Variants of a minibinder against the chemoreceptor glutamine deamidase CheD

The target was the probable chemoreceptor glutamine deamidase CheD, from bacteria.

Target sequence: MPNRPSIAEVYLNPGDYHFGGPYTRVRTLLGSCVSIVLWHPHAHLGGICHFMLPTRGRPAKQRDGRYADEVMSLLCEAIAQSGTKLAEYQARIFGGGHMFPGLAKARRNHIGQQNIDAARRLLAEKKIGCHGEHVGGFGHRNLIFDIWNGQIALKQTQPLAVQEPPAGKRPQ

Starting minibinder sequence: MKDKFEVKIKITPFPDPEDGPASIIIKVHPLTTGKHYLFEIIYDSKKGKIILFAPMLVEPDEVVDD

Predicted complex (target, then binder):
Amino acid sequence: MPNRPSIAEVYLNPGDYHFGGPYTRVRTLLGSCVSIVLWHPHAHLGGICHFMLPTRGRPAKQRDGRYADEVMSLLCEAIAQSGTKLAEYQARIFGGGHMFPGLAKARRNHIGQQNIDAARRLLAEKKIGCHGEHVGGFGHRNLIFDIWNGQIALKQTQPLAVQEPPAGKRPQ
Amino acid sequence: MKDKFEVKIKITPFPDPEDGPASIIIKVHPLTTGKHYLFEIIYDSKKGKIILFAPMLVEPDEVVDD
């Protein structure tokens, strides 16, 4: 069989981010963490992050990709260095799931929802058009981003059963 | 024969010493059976609590080691 062009494979752990050209497939796995995906439909450049918290709430001495505001700043710098403009990118948001569907507190003020809200605010502040979201709900997401065509493959999986055991299971 | 597991733990403090949080990633790989466990955790030592806990059951090919 003929050889195919080499595709770089990049896996993002929490706090990682990537910006680069078209011959790259980026993978990440999102629980309550969130990815912002930025894709340039003409230059075929792509950016993606995996942040865990909205902000540290004060100026950073050294930016850390685990904070949403800081990783957005890092991605914006990479975009500027590429010679393209933020307004030319299409944005999407993924993740922010609830891991514990049986806990009432997990529905209110959950860190996943806080991360979703942070992503929305940051895109609005940077005036980057949001072209879609797949956020919230229960369980984790496996995300694949193919930079050459901007395609997203997404699989959401049910959460682990981490509830306390049911009281008194009766045998038959 | 007992089941065997490989456990990898990576603890990454946030670089600003005034931050209390650290991220903790735990990967548990059963050596003889199919799915892996992945735990994403942020522990805030200044608050004395976990502020992010995401346990996940994943296929072996969904997560890359290192």

All structures and binding outcomes described here were predicted by computation, and none was measured.

The first trial made D19→I + Y37→V in the starting design and gave a poorer predicted binder. Binder D19 had formed salt bridges with target R56 and R58, while binder Y37 had rested against target L160. The variant could not be placed reliably on the target. Removing a charge that complemented the arginines was a plausible cause, although the shorter side chain at position 37 may also have mattered.

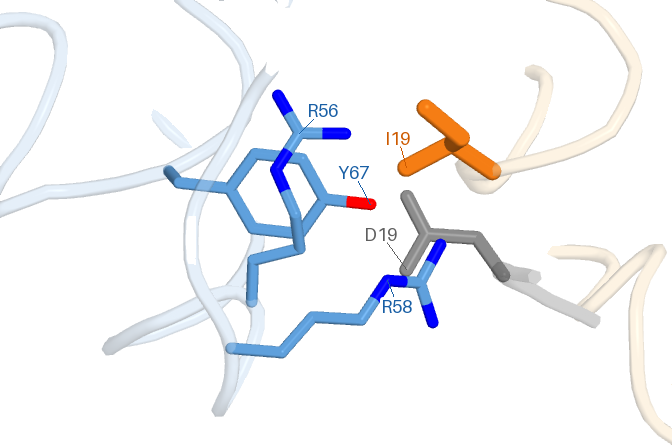
Binder D19→I is shown near target R56, R58 and Y67, with the old side chain in gray, the new one in orange and target residues in blue. The close-ups each come from a single predicted structure, whose polar contacts are dashed; only those that persist from model to model count as bonds in the text.

With F14→I + D61A written into the starting design, the result was again a poorer predicted binder. The ring of binder F14 had lain against target D64, R66 and Y67, and binder D61 had shared a backbone hydrogen bond with target R27. No dependable complex emerged. Since alanine can still make backbone hydrogen bonds, suspicion fell more naturally on the missing ring, but neither change was tested alone.

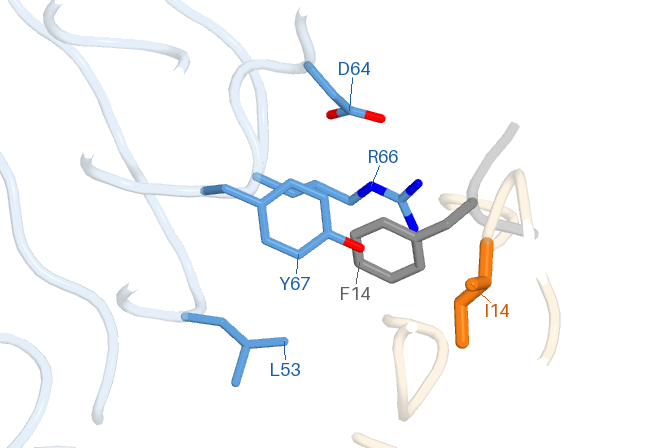
Binder F14→I is shown with target L53, D64, R66 and Y67.

The single substitution M56→F also made a poorer predicted binder. M56, in the binder's fourth strand, had touched target L29 and H140, and the variant's placement was uncertain. Both side chains are hydrophobic, so the site probably accommodated a flexible, unbranched chain more readily than a rigid ring.

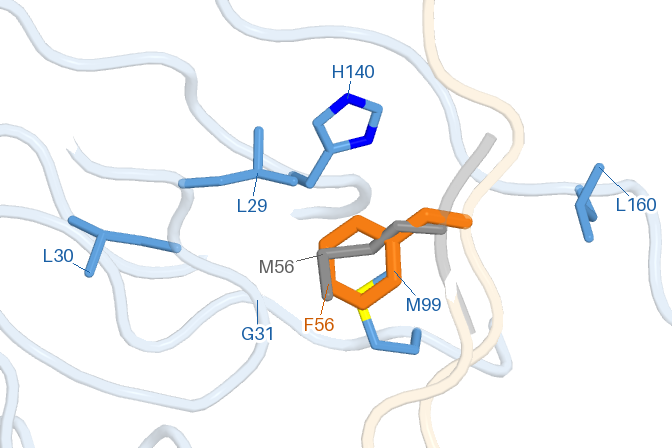
Binder M56→F is shown among target L29, M99, H140 and L160.

Next came P30→N + L52→M, which produced a much better predicted binder. Binder position 30 had no persistent target contact before or after. At binder position 52, leucine had touched target M52 and I111, and methionine kept both while also reaching target S32 and C33. Its longer reach may explain the gain, though replacing proline could also have helped the binder's second strand. Both substitutions were carried forward, and this variant became the current lead.

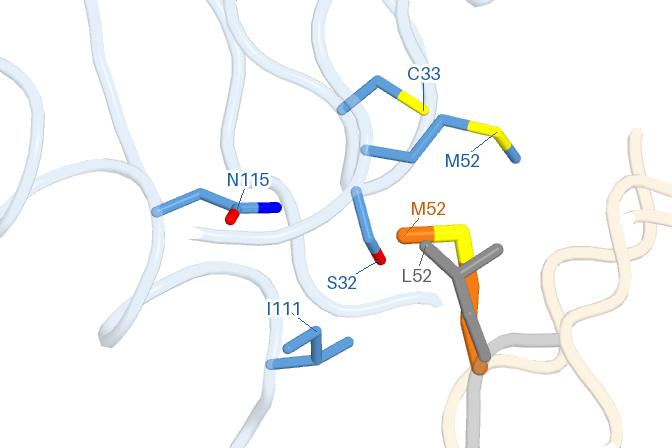
Binder L52→M is shown with target S32, C33, M52 and I111.

Against that lead, F14→V + V63→W gave a far poorer predicted binder. Binder F14 had nestled against target L53, R66 and Y67, and binder V63 had grazed target Y11 and L29. Neither replacement held a steady contact, and the backbone hydrogen bonds from binder T12 and P13 to target R66 disappeared. Valine may have been too small to anchor the loop, although the tryptophan could have shared the blame.

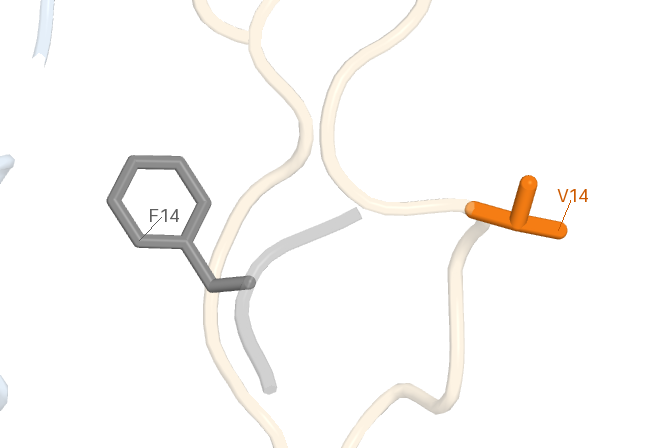
Binder F14→V is shown with the old binder superimposed on the new pose and no target residue near enough to draw.

S23→L + M52→L yielded a poorer predicted binder than the current lead. Leucine at binder position 23 stayed against target M52 and reached target P14, but could not replace serine's hydrogen bond to target R66. Restoring leucine at binder position 52 gave up target S32 and C33. Either loss could have outweighed the added hydrophobic contact.

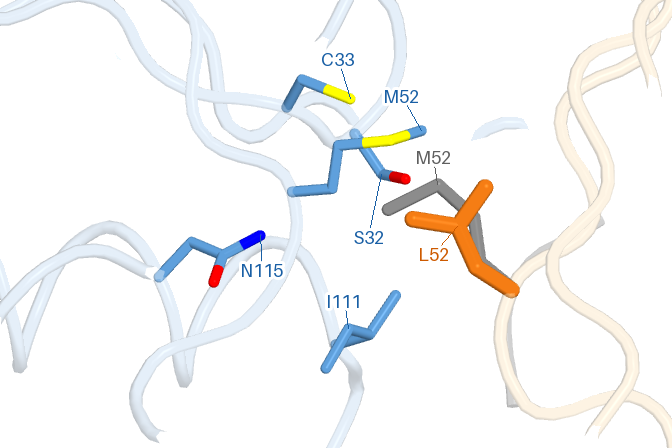
Binder M52→L is shown with target S32, C33, M52 and I111.

The pair M56→R + V63→L made a much poorer predicted binder, for which no trustworthy complex was obtained. Binder M56 had lain against target L29 and H140, whereas binder V63 had only brushed the surface. Forcing a charged arginine beside the target's leucine seemed the likelier difficulty.

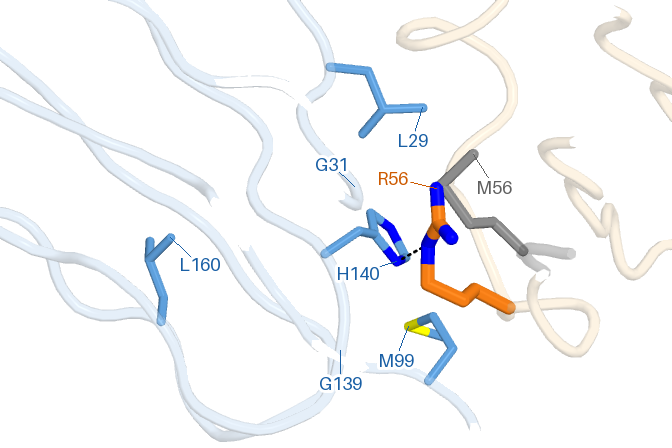
Binder M56→R is shown among target L29, M99, H140 and L160.

Combining F14→D + P55→N likewise gave a far poorer predicted binder. Binder F14 had covered target L53, R66 and Y67, and binder P55 had met target M99 and F100. The new contacts could not be established. Both substitutions put polar groups where nonpolar rings had sat, so either could have disrupted the packing.

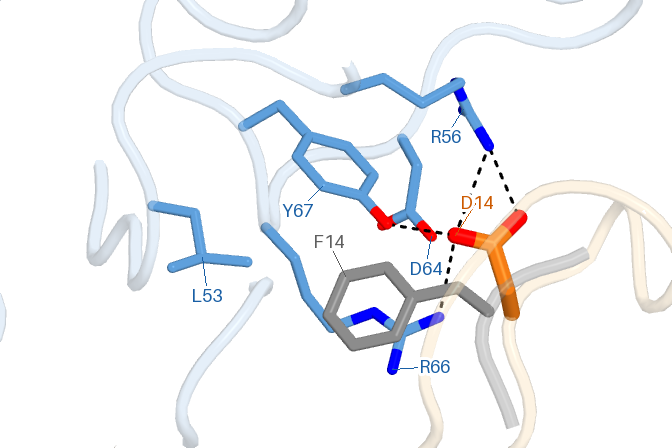
Binder F14→D is shown with target L53, R56, D64, R66 and Y67.

In the trial of S23→L + L57→P, the variant was a poorer predicted binder. Binder L57 had only skimmed the target, whereas proline settled against target H140 and L160, with a backbone hydrogen bond to H140. Binder L23, however, again lacked the hydrogen bond to target R66. That recurring loss suggested that serine's hydroxyl was useful, although S23→L was never tested alone.

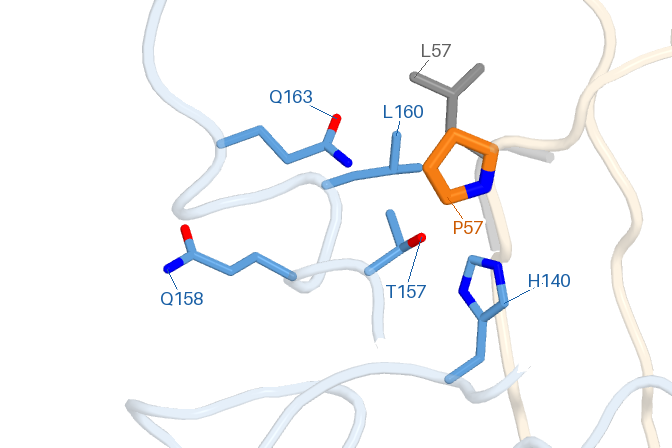
Binder L57→P is shown near target H140, T157 and L160.

On its own, P55→V gave a much poorer predicted binder. The binder's proline had contacted target M99 and F100. Valine touched target F100 and L160, while neighboring binder M56 took up contact with M99. This modest rearrangement did not explain so large a decline.

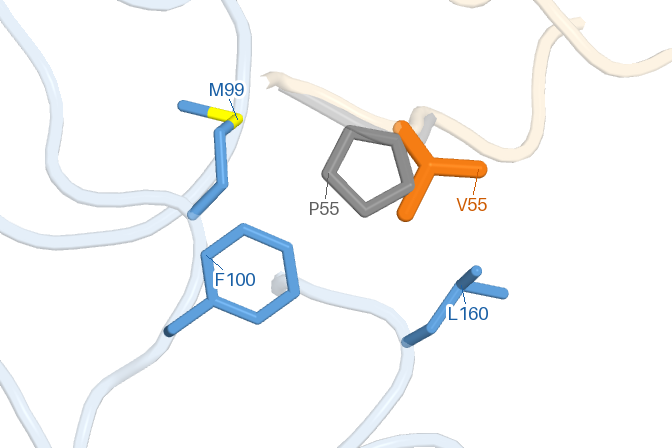
Binder P55→V is shown with target M99, F100 and L160.

I42→M + M56→S resulted in a far poorer predicted binder that could not be positioned with confidence. I42, in the binder's third strand, had rested on target M52 and L53, and binder M56 on target L29 and H140. Serine was probably too short and polar to stand in for methionine, though the change at position 42 may have contributed.

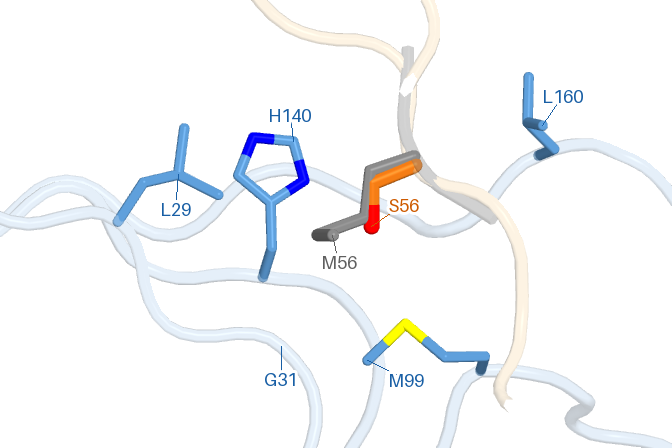
Binder M56→S is shown near target L29, M99 and H140, with the variant superimposed on the earlier design's pose.

The substitution E40→D made a much poorer predicted binder. Binder E40 had only lightly touched target P14, L29, G31, C33 and H50, and aspartate made similarly faint contact with target P14, C33 and M52. Elsewhere, binder S23 lost its hydrogen bond to target R66, and binder V58 parted from target L29. Since the charge was unchanged, side-chain length appeared to matter, although the local contacts did not show why.

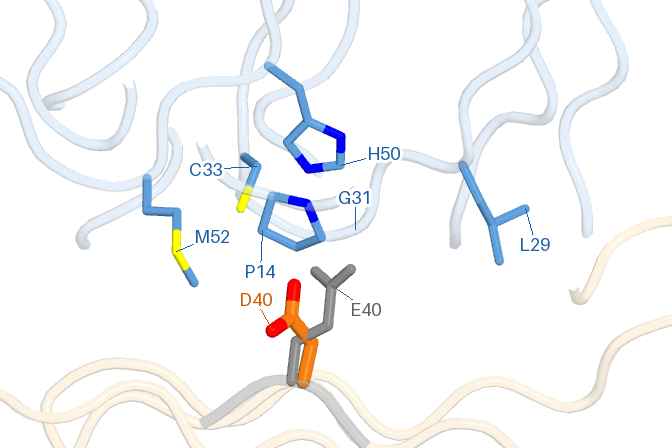
Binder E40→D is shown among target P14, L29, C33, H50 and M52.

With A54→D, the design became a better predicted binder. The binder's alanine had touched only target M99. Aspartate kept that contact, added target G31 and S32, and formed hydrogen bonds to both the backbone and the side chain of S32. Its carboxylate apparently suited donors in this target loop that a methyl group could not use. The substitution was retained in the current lead.

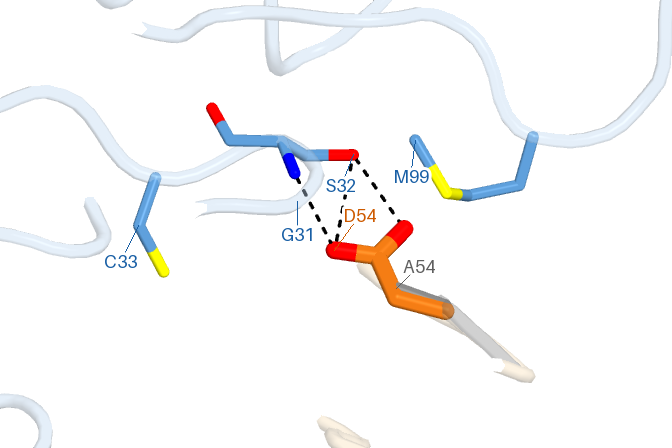
Binder A54→D is shown with target G31, S32, C33 and M99.

Adding P15→K + P21→L gave a better predicted binder again. Binder P15 had touched target D64, and lysine extended that contact to target Q62 while gaining a backbone hydrogen bond to D64. Unlike proline, lysine has a backbone NH and more conformational freedom, which may have helped the loop settle. Binder L21 brushed target L53 and Y67, where proline had made no lasting contact. The credit could not be divided, and both substitutions entered the current lead.

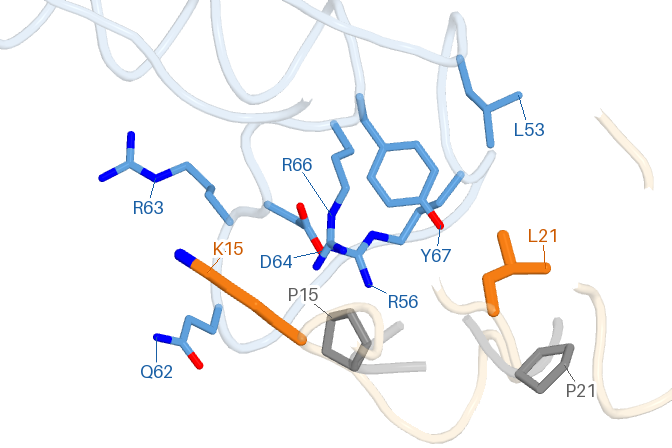
Binder P15→K + P21→L is shown with target L53, Q62, D64 and Y67.

D54→M + D61→N turned that lead into a far poorer predicted binder. Methionine at binder position 54 touched target G31, H98, M99, G139 and H140 but gave up the hydrogen bonds to target S32. Binder N61 preserved the backbone bond to target R27, while binder T12 and P13 lost theirs to target R66. Broader packing seemed a poor exchange for specific polar contacts, although removing the charge at position 61 may also have counted.

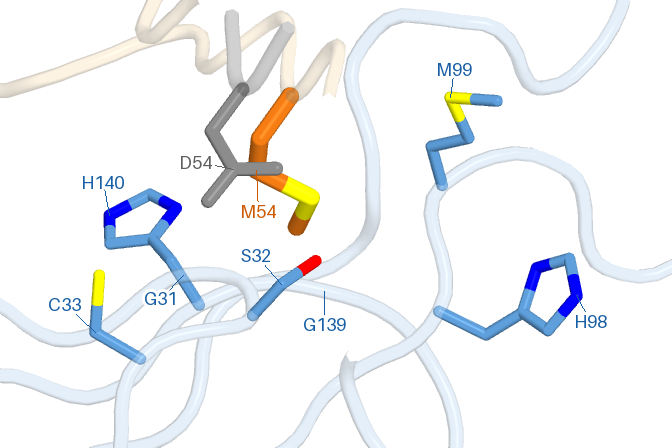
Binder D54→M is shown among target G31, S32, H98, M99 and H140.

After P55→I, the design was about as good a predicted binder as the current lead, which stayed in place. In this lead, binder P55 touched target F100 and L160, and isoleucine kept only F100. Other contacts came and went, with binder D61 gaining a salt bridge to target K155. Proline was thus replaceable here. The contacts did not reveal why valine had fared so differently, though it had been tried in an earlier lead.

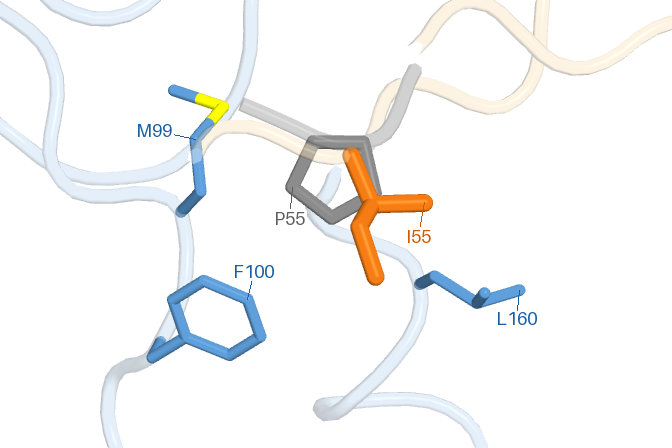
Binder P55→I is shown with target M99, F100 and L160.

The variant carrying D54→E + L57→A was a poorer predicted binder. Glutamate reproduced aspartate's hydrogen bonds to target S32, and alanine gained a backbone hydrogen bond to target H140. Farther away, binder T12 and P13 lost their bonds to target R66, and binder S23 no longer rested on target M52. The longer acid may have shifted the binder, but an effect of the alanine could not be excluded.

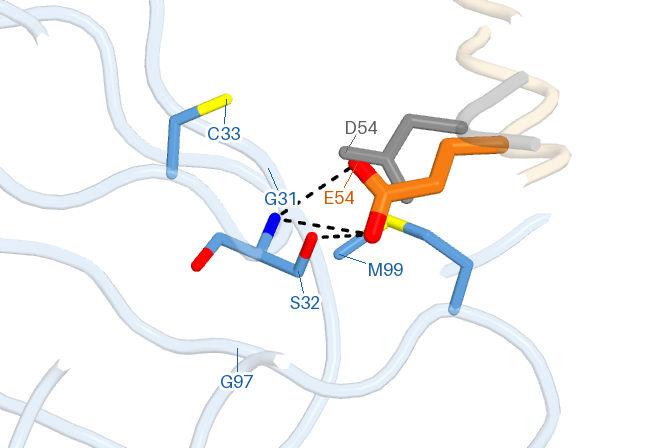
Binder D54→E is shown with target G31, S32, C33 and M99.

T12→D left the design neither a better nor a poorer predicted binder and was not kept. Aspartate in the binder's first strand preserved the backbone hydrogen bond to target R66 and added a salt bridge to it, while binder V58 lost touch with target L29. The new attraction may have been offset by the cost of stripping water from the charges.

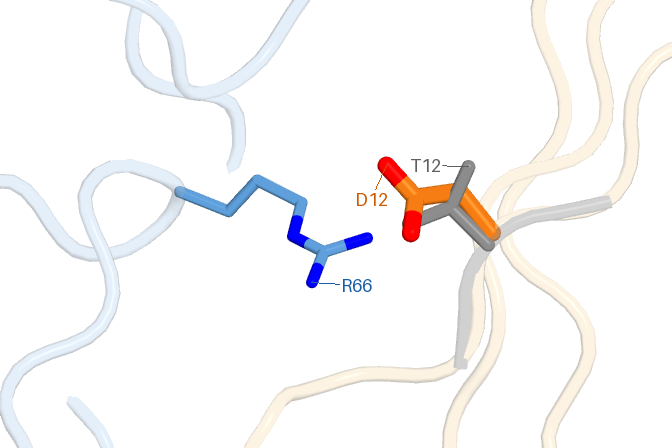
Binder T12→D is shown beside target R66.

L38→V gave an essentially equivalent predicted binder, and the current lead was retained. Both leucine and valine at binder position 38 lay against target L29, suggesting that either aliphatic side chain was sufficient for this hydrophobic contact.

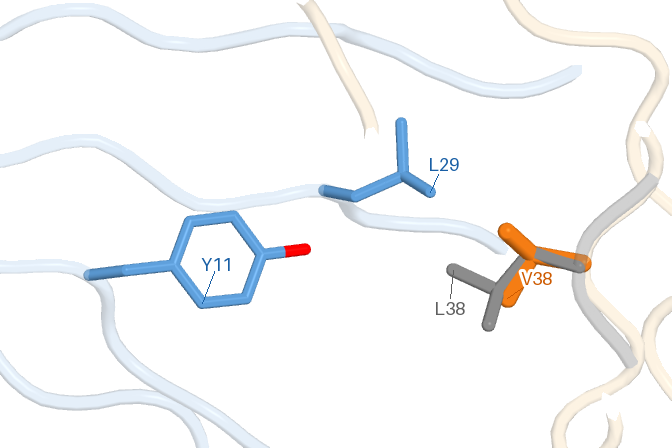
Binder L38→V is shown with target Y11 and L29.

The best design overall carried P15→K + P21→L + P30→N + L52→M + A54→D. It was a much better predicted binder than the starting design, and its interface was modelled with confidence.

Final sequence: MKDKFEVKIKITPFKDPEDGLASIIIKVHNLTTGKHYLFEIIYDSKKGKIIMFDPMLVEPDEVVDD

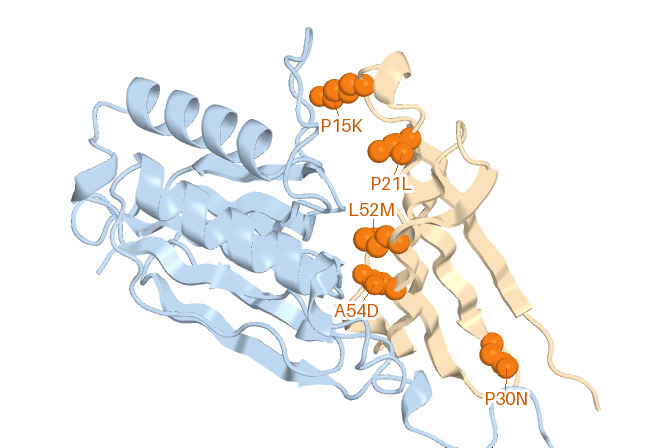
The whole final complex is shown with the target in pale blue, the binder in pale orange and the side chains that differ from the start as orange spheres.

The predictions favored a binder whose fourth strand combined hydrophobic packing with a well-placed acid. Methionine at binder position 52 lay against target C33 and M52, binder F53 and P55 met target F100, and binder M56 and V58 covered target H140 and L29. Aspartate at binder position 54, hydrogen-bonded to target S32, was the only improvement traceable to a single substitution. In the neighboring strand, binder position 40 did much better with glutamate than with aspartate, while position 38 accepted leucine or valine.

Toward the target's arginine-bearing loops, the favored design kept an aromatic ring at binder position 14, against target L53, R66 and Y67, and acids at binder positions 16, 18 and 19, facing target R56 and R58. Binder S23 and the backbone of T12 and P13 supplied hydrogen bonds to target R66. Lysine at binder position 15 and leucine at 21 were favored as a pair.

The predictions argued against phenylalanine at binder position 56 and valine at 55, although isoleucine was tolerated at the latter. Less directly, because the evidence came from paired substitutions, they discouraged arginine or serine at 56, longer side chains at 54, leucine at 23, and loss of the ring at 14 or the charge at 19. Extra contacts alone were no assurance of a better predicted binder, particularly when hydrogen bonds to target S32 or R66 were given up.